# Designing a nanobody against a gammaproteobacterial sulfurtransferase

Target sulfurtransferase: MAVERDPDGYLMDPDDWNREMACLMASEWNNLTLTDEHFAIIEFMRSWFVEHQIVPDVRDVTKHLTETTDMTKKQAKQYLFELFPHGYMQQACQVAGMRRPRAWSVG

Starting nanobody, numbered sequentially: QVQLQESGGGLVQAGGSLRLSCAASGSISSMALMTWYRQAPGKQREWVATMFGGGSLDYASSVEGRFTLSRDNAKNTVYLQMNSLKPEDTAVYYCNLIQRLRSYWGQGTQVTVSS

The two are predicted to dock like this:
């Protein structure tokens, strides 16, 4: 079955997401190869969305990293940039299978 | 679950060199974050150096130019090459690995630099 995506490449239905789809979307971002580190972040984001019905912003993720690991806030920000260099909220949100966040009106 | 073991510490004269190793019991993810800390008796733990998964390296100003991080993926080991050692480098050195949002610590290795 064809998976519907908007013109910017976001999934139309978050329930169409799976790991294979995430890898396909990531490859469209300069051939980003998703690792287990990427998926740990992605799956945190998806669990957050299920629980709160809102896409986590970068501060929600960095807080999680500092609370569950020994990263400082500075280290957490750099860590996320190394994983998602083309824009955490745009790139990470897309490969995580989330719809475009309305609150930011980002492109 | 990953276990870490530091090694390579010892007693060395000022100006000497040591290479510390941090060996992991399993695969280290290519995007894992590896950090060295040190702690001298009666002092707070001090950040020394960090290797980010994307290849970025960051060093404390007190060790920059003297210490070098590297890794051997085949051995699941990260190294800290310590050159031009000074008595103030004396401490227990700890490695910290963060992968898949889990933090792992080694037990530490003693470095003693005599003047």
């Amino acid at each position: 079955m064809a998976v519907e995506r908007d013109p910017d490449g976001y999934l139309m239905d978050p329930d169409d997401w799976n790991r294979e789809m995430a890898c396909l979307m990531a490859s469209e971002w300069n051939n980003l190869t998703l690792t287990d580190e990427h998926f740990a972040i992605i799956e945190f984001m998806r669990s957050w969305f299920v629980e709160h019905q809102i896409v986590p912003d970068v501060r929600d993720v960095t807080k999680h990293l500092t609370e569950t690991t020994d990263m400082t806030k500075k280290q957490a920000k750099q860590y996320l940039f190394e994983l998602f260099p083309h824009g955490y909220m745009q790139q990470a949100c897309q490969v995580a299978g989330m719809r475009r966040p309305r609150a930011w009106s980002v492109g | 679950q990953v276990q870490l073991q530091e090694s390579g510490g010892g007693l060395v004269q000022a100006g000497g060199s040591l290479r510390l190793s941090c060996a992991a019991s399993g695969s280290i993810s290519s995007m894992a974050l590896m950090t060295w800390y040190r702690q001298a008796p009666g002092k707070q733990r001090e950040w020394v150096a960090t290797m980010f998964g994307g290849g970025s390296l960051d060093y404390a100003s007190s060790v920059e130019g003297r210490f070098t991080l590297s890794r051997d993926n085949a051995k699941n080991t990260v190294y800290l090459q310590m050159n031009s050692l000074k008595p103030e480098d004396t401490a227990v050195y700890y490695c910290n690995l963060i992968q898949r949002l889990r933090s792992y610590w080694g037990q530490g290795t003693q470095v003693t630099v005599s003047s």

All structures here are computed, and every reported effect rests on a predicted interface rather than a measurement.

## The binder's three loops

Problem: With arginine in place of Ser29 and Ser56, and histidine in place of Gly55, is the nanobody predicted to bind worse?

Solution: Yes, far worse. The serines, in CDR1 and CDR2, hydrogen-bond to target Glu37 and Glu82 respectively. Arginine might seem to suit those acids, yet this candidate finds no reliable pose.

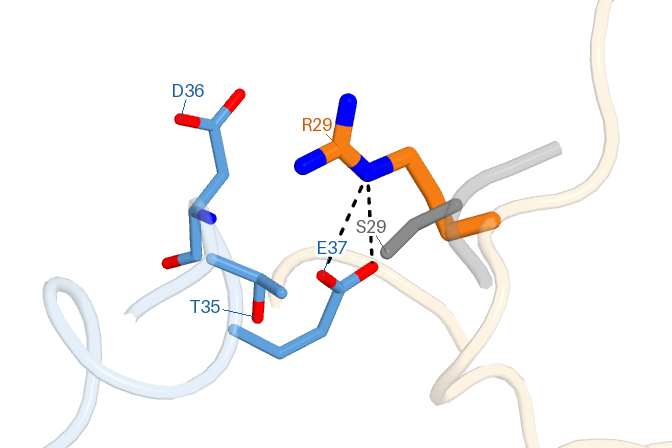
Arginine in place of Ser29 near target Asp36 and Glu37, with old side chains gray, new ones orange and target residues blue. Each close-up shows one of several predicted models, with close polar atoms joined by dashes; the text counts only contacts that most of the models share.

Problem: Do glycine in place of Ser30, valine in place of Leu33 and tyrosine in place of Arg102 strengthen predicted binding?

Solution: No, it appears weaker. The shorter Val33 keeps target Tyr79 but loses Met71. Gly30 gives up a faint contact with target Thr35, while Tyr102 only grazes Thr69.

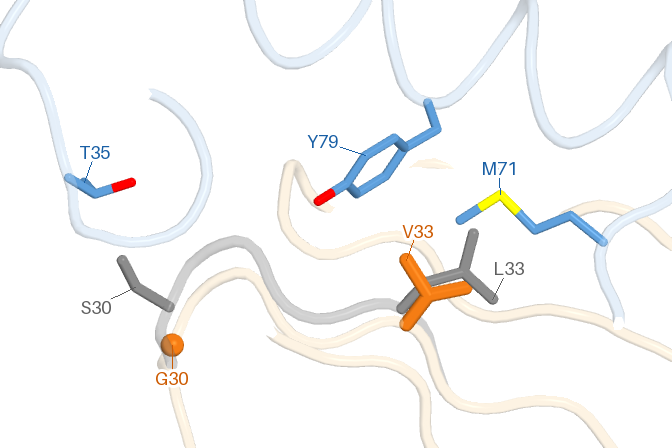
Valine in place of Leu33 and glycine in place of Ser30, with target Thr35, Met71 and Tyr79.

Problem: Is predicted binding lower or higher with glycine in place of Ser56, leucine in place of Ile98 and isoleucine in place of Leu101?

Solution: Much lower, with no dependable pose. Glycine removes a hydroxyl that bonds to target Glu82. The CDR3 substitutions reshape side chains resting against target Thr69, Met71 and Ala40.

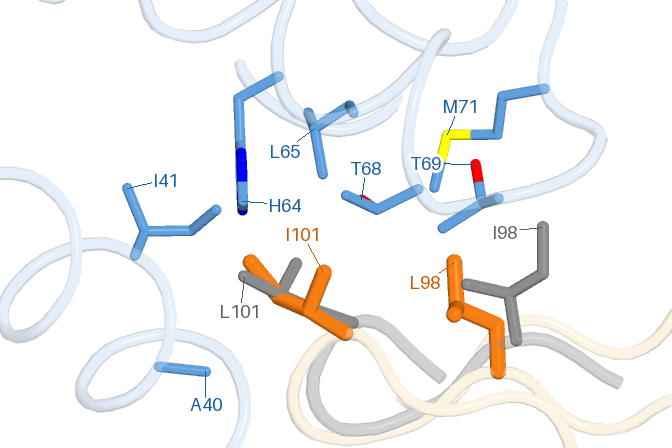
Leucine in place of Ile98 and isoleucine in place of Leu101, near target Ala40, Thr69 and Met71.

## Around target Glu82 and Asp70

Problem: Do leucine in place of Phe52 and aspartate in place of Asn96 compromise predicted binding?

Solution: Yes, and the pose becomes uncertain. Phe52 lies against target Gln78, Tyr79 and Glu82, which leucine may cover less well. Asp96 could also be repelled by target Asp70.

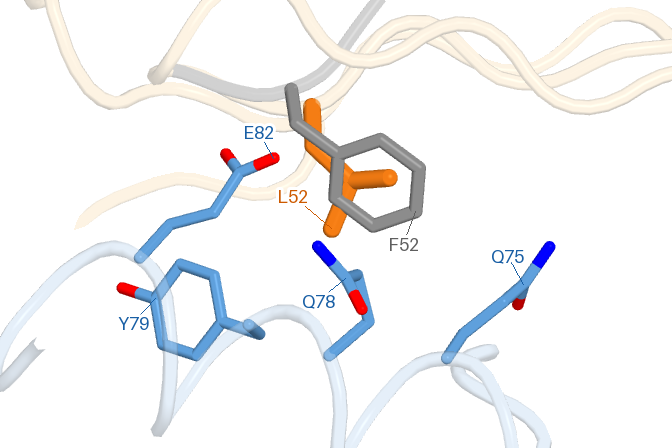
Leucine in place of Phe52, with target Gln78, Tyr79 and Glu82.

Problem: Does a candidate with tyrosine in place of Met31, threonine in place of Gly54 and tryptophan in place of Ser56 at least match the starting design?

Solution: Yes, it is predicted to surpass it and becomes the current lead. Tyr31 trades target Thr35 for His38, keeping Glu37, Glu82 and Leu83. Thr54 adds a side-chain hydrogen bond to target Glu82, and binder Gly53 adds a backbone one. Trp56 exchanges serine's bond for contact with target Gln78. Together these gains seem to outweigh binder Arg100's lost salt bridge to target Asp36.

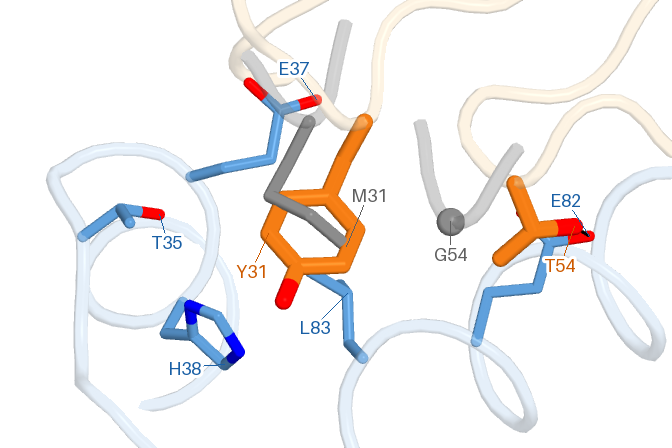
Tyrosine in place of Met31 and threonine in place of Gly54, with target Glu37, His38, Glu82 and Leu83.

Problem: Do phenylalanine in place of Ile98 and lysine in place of Gln99 compromise predicted recognition?

Solution: Yes. Phe98 newly reaches target Leu65 and Tyr79, while Lys99, like glutamine, only brushes Glu37. Polar links to target Glu37, Gln75 and Lys74 disappear elsewhere, possibly cancelling the extra packing.

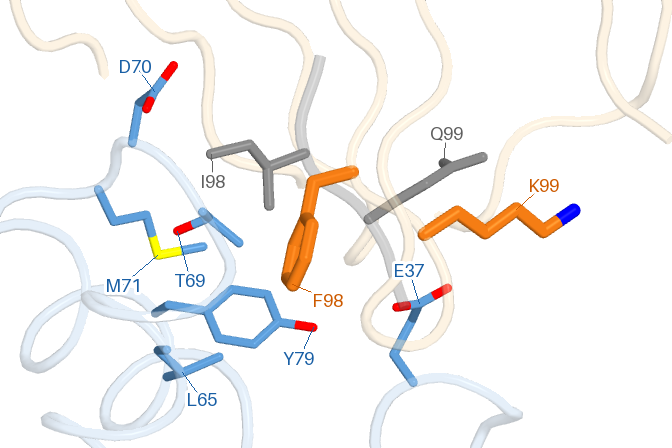
Phenylalanine in place of Ile98 and lysine in place of Gln99, with target Glu37, Leu65, Met71 and Tyr79.

Problem: With glycine in place of Ser29 and glutamine in place of Ser103, is the nanobody expected to bind worse?

Solution: No, better, and this becomes the current lead. Gly29 surrenders a hydrogen bond to target Glu37. The longer Gln103, in CDR3, touches target Thr69 and bonds to both backbone and side chain of Asp70, perhaps compensating as binder Trp105 lets go.

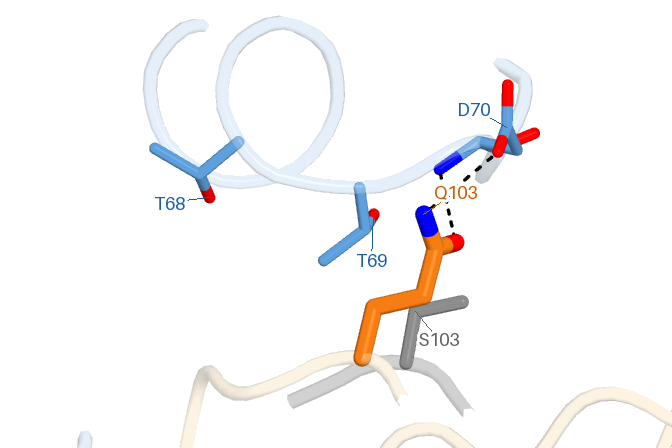
Glutamine in place of Ser103, beside target Thr69 and Asp70.

Problem: Do tryptophan in place of Gly53 and phenylalanine in place of Thr54 strengthen predicted binding?

Solution: No, it appears much weaker. Both CDR2 positions lose their hydrogen bonds to target Glu82. Phe54 still touches that acid, but its ring is a poor partner for a carboxylate.

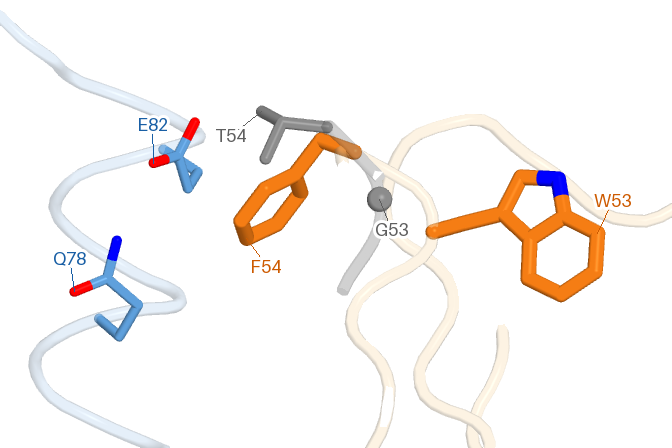
Tryptophan in place of Gly53 and phenylalanine in place of Thr54, near target Gln78 and Glu82.

Problem: Is predicted binding lower or higher with asparagine in place of Tyr31, glutamate in place of Thr54 and arginine in place of Gln103?

Solution: Far lower, without a trustworthy pose. Asparagine removes a broad ring, Glu54 may repel target Glu82, and arginine replaces a well-bonded partner of target Asp70.

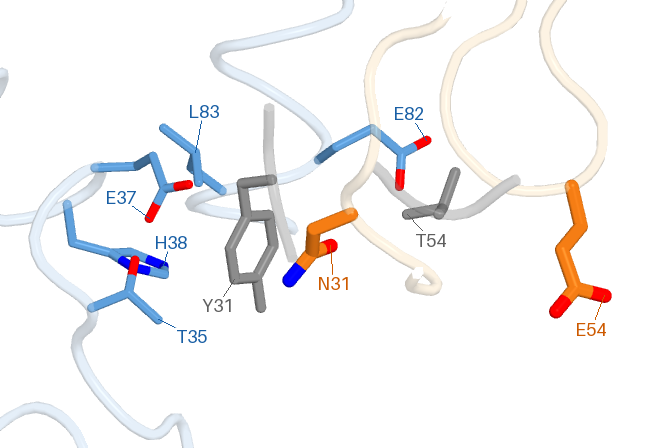
Asparagine in place of Tyr31 and glutamate in place of Thr54, near target Glu37, His38 and Glu82.

## CDR3 and its neighbours

Problem: Does asparagine in place of both Arg100 and Leu101 compromise predicted binding relative to the current lead?

Solution: Yes, severely. Asn100 bonds to target Glu37's backbone but loses arginine's packing. Leu101 nestles among target Ala40, Ile41, His64 and Leu65, a largely nonpolar patch that polar Asn101 merely skims.

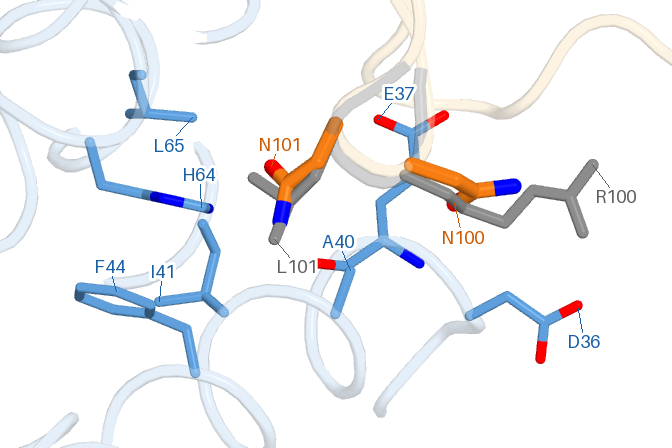
Asparagine in place of Arg100 and Leu101, with target Glu37, Ala40, Ile41 and Leu65.

Problem: Does a candidate with lysine in place of Thr54 and arginine in place of Gln103 at least match the current lead?

Solution: No, it is predicted to fall far short, with no settled pose. Both positions hydrogen-bond to target acids in the current lead, so fit may matter more than opposite charge.

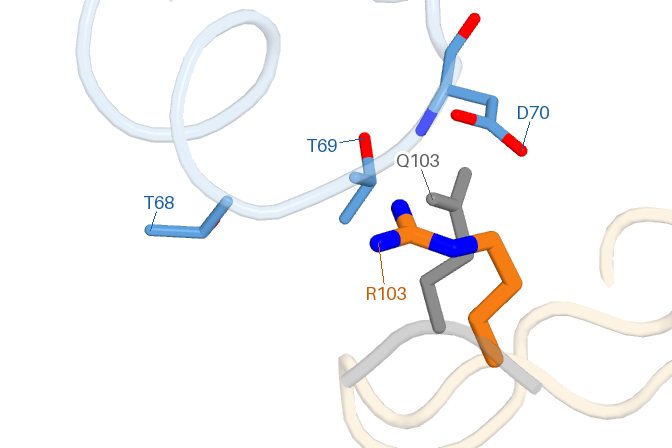
Arginine in place of Gln103, near target Thr69 and Asp70.

Problem: Do alanine in place of Tyr31, tyrosine in place of Leu33, leucine in place of Ile98 and serine in place of Arg100 compromise predicted recognition?

Solution: Yes. Tyr33 and Leu98 gain target Tyr79, but Ala31 loses His38, Glu82 and Leu83, and Ser100 keeps only its backbone bond to Glu37. The smaller side chains probably leave too much uncovered.

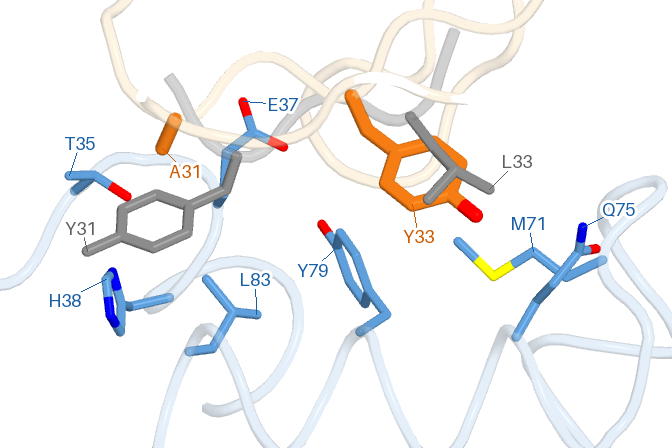
Alanine in place of Tyr31 and tyrosine in place of Leu33, with target Glu37, His38, Tyr79 and Leu83.

Problem: With methionine in place of Tyr31 and phenylalanine in place of Leu33, is the nanobody predicted to bind worse?

Solution: Yes. Phe33 adds target Gln75 and Tyr79, but Met31 misses His38, and binder Gly53 loses its bond to target Glu82. Again, a ring at 33 does not rescue a candidate lacking one at 31.

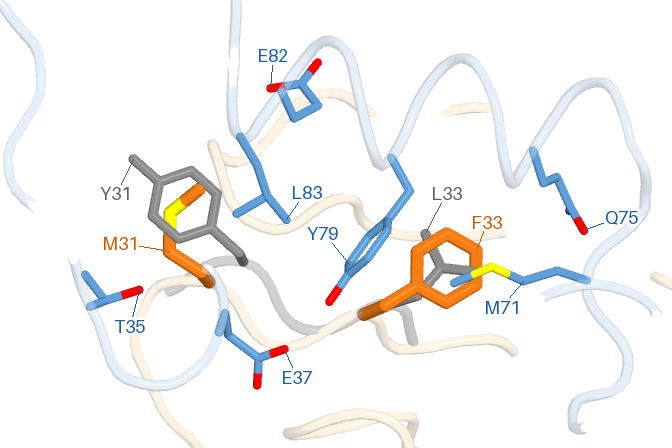
Methionine in place of Tyr31 and phenylalanine in place of Leu33, with target Glu37, Gln75, Tyr79 and Glu82.

Problem: Do threonine in place of Leu33 and lysine in place of Leu101 strengthen predicted binding?

Solution: No, it appears far weaker, and no clear pose emerges. Both leucines meet nonpolar target residues, including Met71 and Leu65 respectively, where a hydroxyl or charge is probably costly to bury.

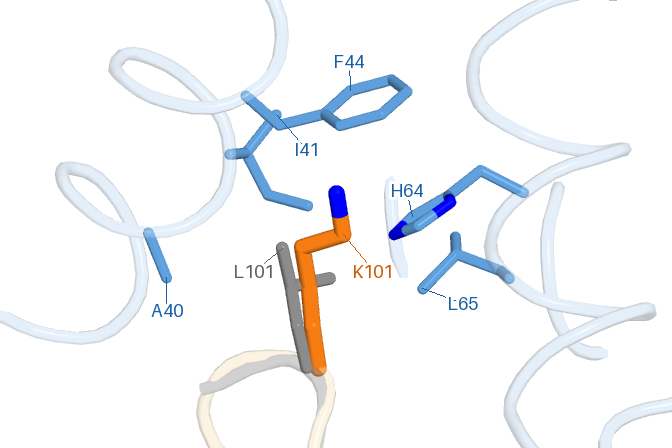
Lysine in place of Leu101, laid onto the earlier pose near target Ala40, Ile41 and Leu65.

## Facing target Gln75, Met71 and Ala40

Problem: Is predicted binding lower or higher with isoleucine in place of Thr50, tyrosine in place of Phe52, glutamate in place of Ile98 and serine in place of Arg100?

Solution: Much lower, with no credible pose. Isoleucine cannot make Thr50's hydrogen bond to target Gln75, and Glu98 would put charge against target Met71, near Asp70. No single cause can be isolated.

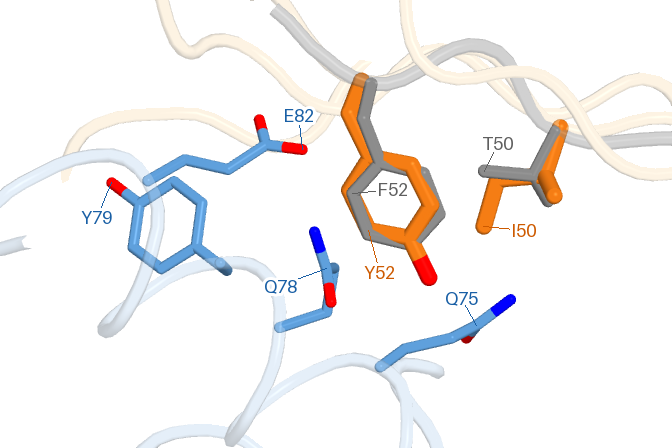
Isoleucine in place of Thr50 and tyrosine in place of Phe52, laid onto the earlier pose near target Gln75, Gln78 and Glu82.

Problem: Do phenylalanine in place of Tyr31 and histidine in place of both Thr50 and Arg100 compromise predicted binding?

Solution: Yes, greatly, although all three positions keep their target partners. Binder Gly53 and Thr54 lose their backbone bonds to target Glu82, suggesting that CDR2 shifts.

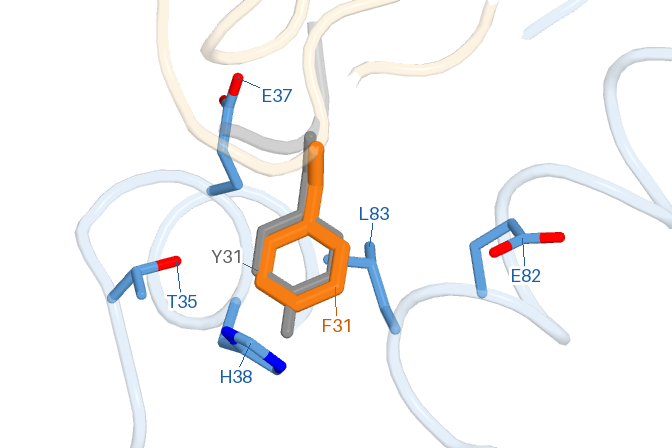
Phenylalanine in place of Tyr31, with target Glu37, His38, Glu82 and Leu83.

Problem: Does a candidate with tyrosine in place of Leu33 and threonine in place of Ile98 at least match the current lead?

Solution: No, it falls far short in the prediction, lacking a convincing pose. Both original residues touch target Met71, and the smaller, more polar Thr98 may cover it poorly.

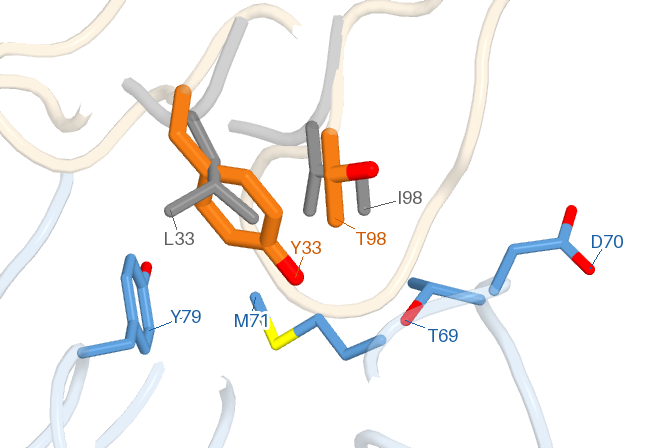
Tyrosine in place of Leu33 and threonine in place of Ile98, laid onto the earlier pose near target Met71 and Tyr79.

Problem: Do valine in place of both Leu33 and Thr50, tyrosine in place of Ile98 and serine in place of Gln103 compromise predicted recognition?

Solution: No, it improves, and this becomes the current lead. Val33 moves from target Met71 to Tyr79, Val50 rests against Gln75 instead of hydrogen-bonding, and Tyr98 covers Thr69 and Met71. Ser103 makes no lasting contact, while binder Trp56 and Asp58 gain packing against target Lys74. Val33 also appears in a weaker candidate, so the combination may be what matters.

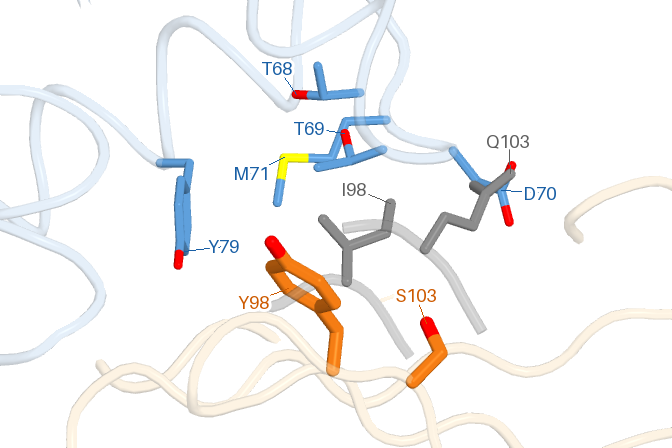
Tyrosine in place of Ile98 and serine in place of Gln103, with target Thr69, Asp70 and Met71.

Problem: With glutamine in place of Trp56 and tyrosine in place of Leu101, is the nanobody expected to bind worse?

Solution: Yes. Gln56 keeps target Gln78 but loses Lys74 and Gln75, which the broad tryptophan ring spans. Tyr101 keeps target Ala40 but loses Glu37.

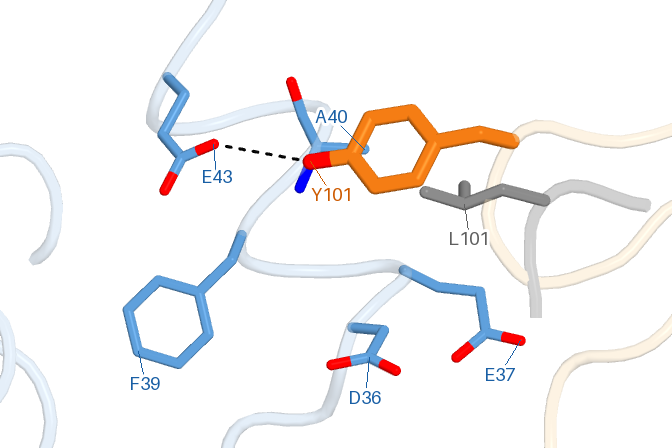
Tyrosine in place of Leu101, near target Glu37 and Ala40.

## What the target wants

The best design carries Gly29, Tyr31, Val33, Val50, Thr54, Trp56 and Tyr98, and is predicted to bind far better than the start, with a confident interface.

Final nanobody: QVQLQESGGGLVQAGGSLRLSCAASGSIGSYAVMTWYRQAPGKQREWVAVMFGTGWLDYASSVEGRFTLSRDNAKNTVYLQMNSLKPEDTAVYYCNLYQRLRSYWGQGTQVTVSS

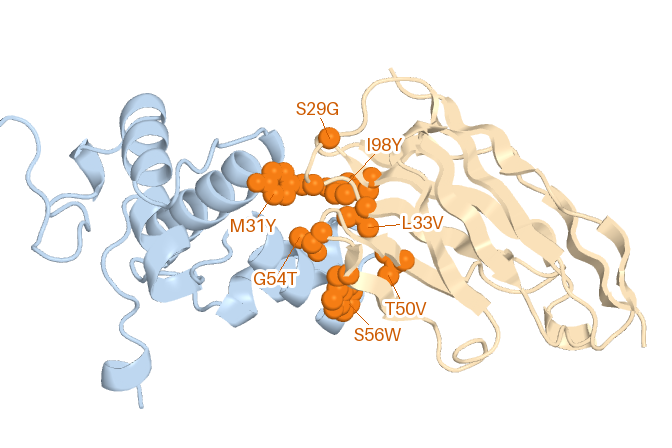
The final complex, with the target pale blue, the binder pale orange and side chains that differ from the start as orange spheres.

The predictions favor hydrogen bonds to target Glu82 from binder Gly53 and Thr54, flanked by aromatic rings. Tyr31 spans target Glu37, His38 and Leu83, while Phe52 and Trp56 cover the helix from Lys74 to Glu82, and binder Asp58 forms a salt bridge with target Lys74.

They also favor compact valines at binder positions 33 and 50 together with Tyr98 over target Met71, and Leu101 against target Ala40 beside Arg100's backbone bond to target Glu37. Hydrogen bonds from binder positions 29, 50 and 103 appear dispensable.

Since substitutions always come in groups, the warnings are inferences: avoid shrinking binder position 31, putting bulk or charge at 53 and 54, placing small polar or charged residues at 98 and 101, or adding positive charge simply because the target is acidic.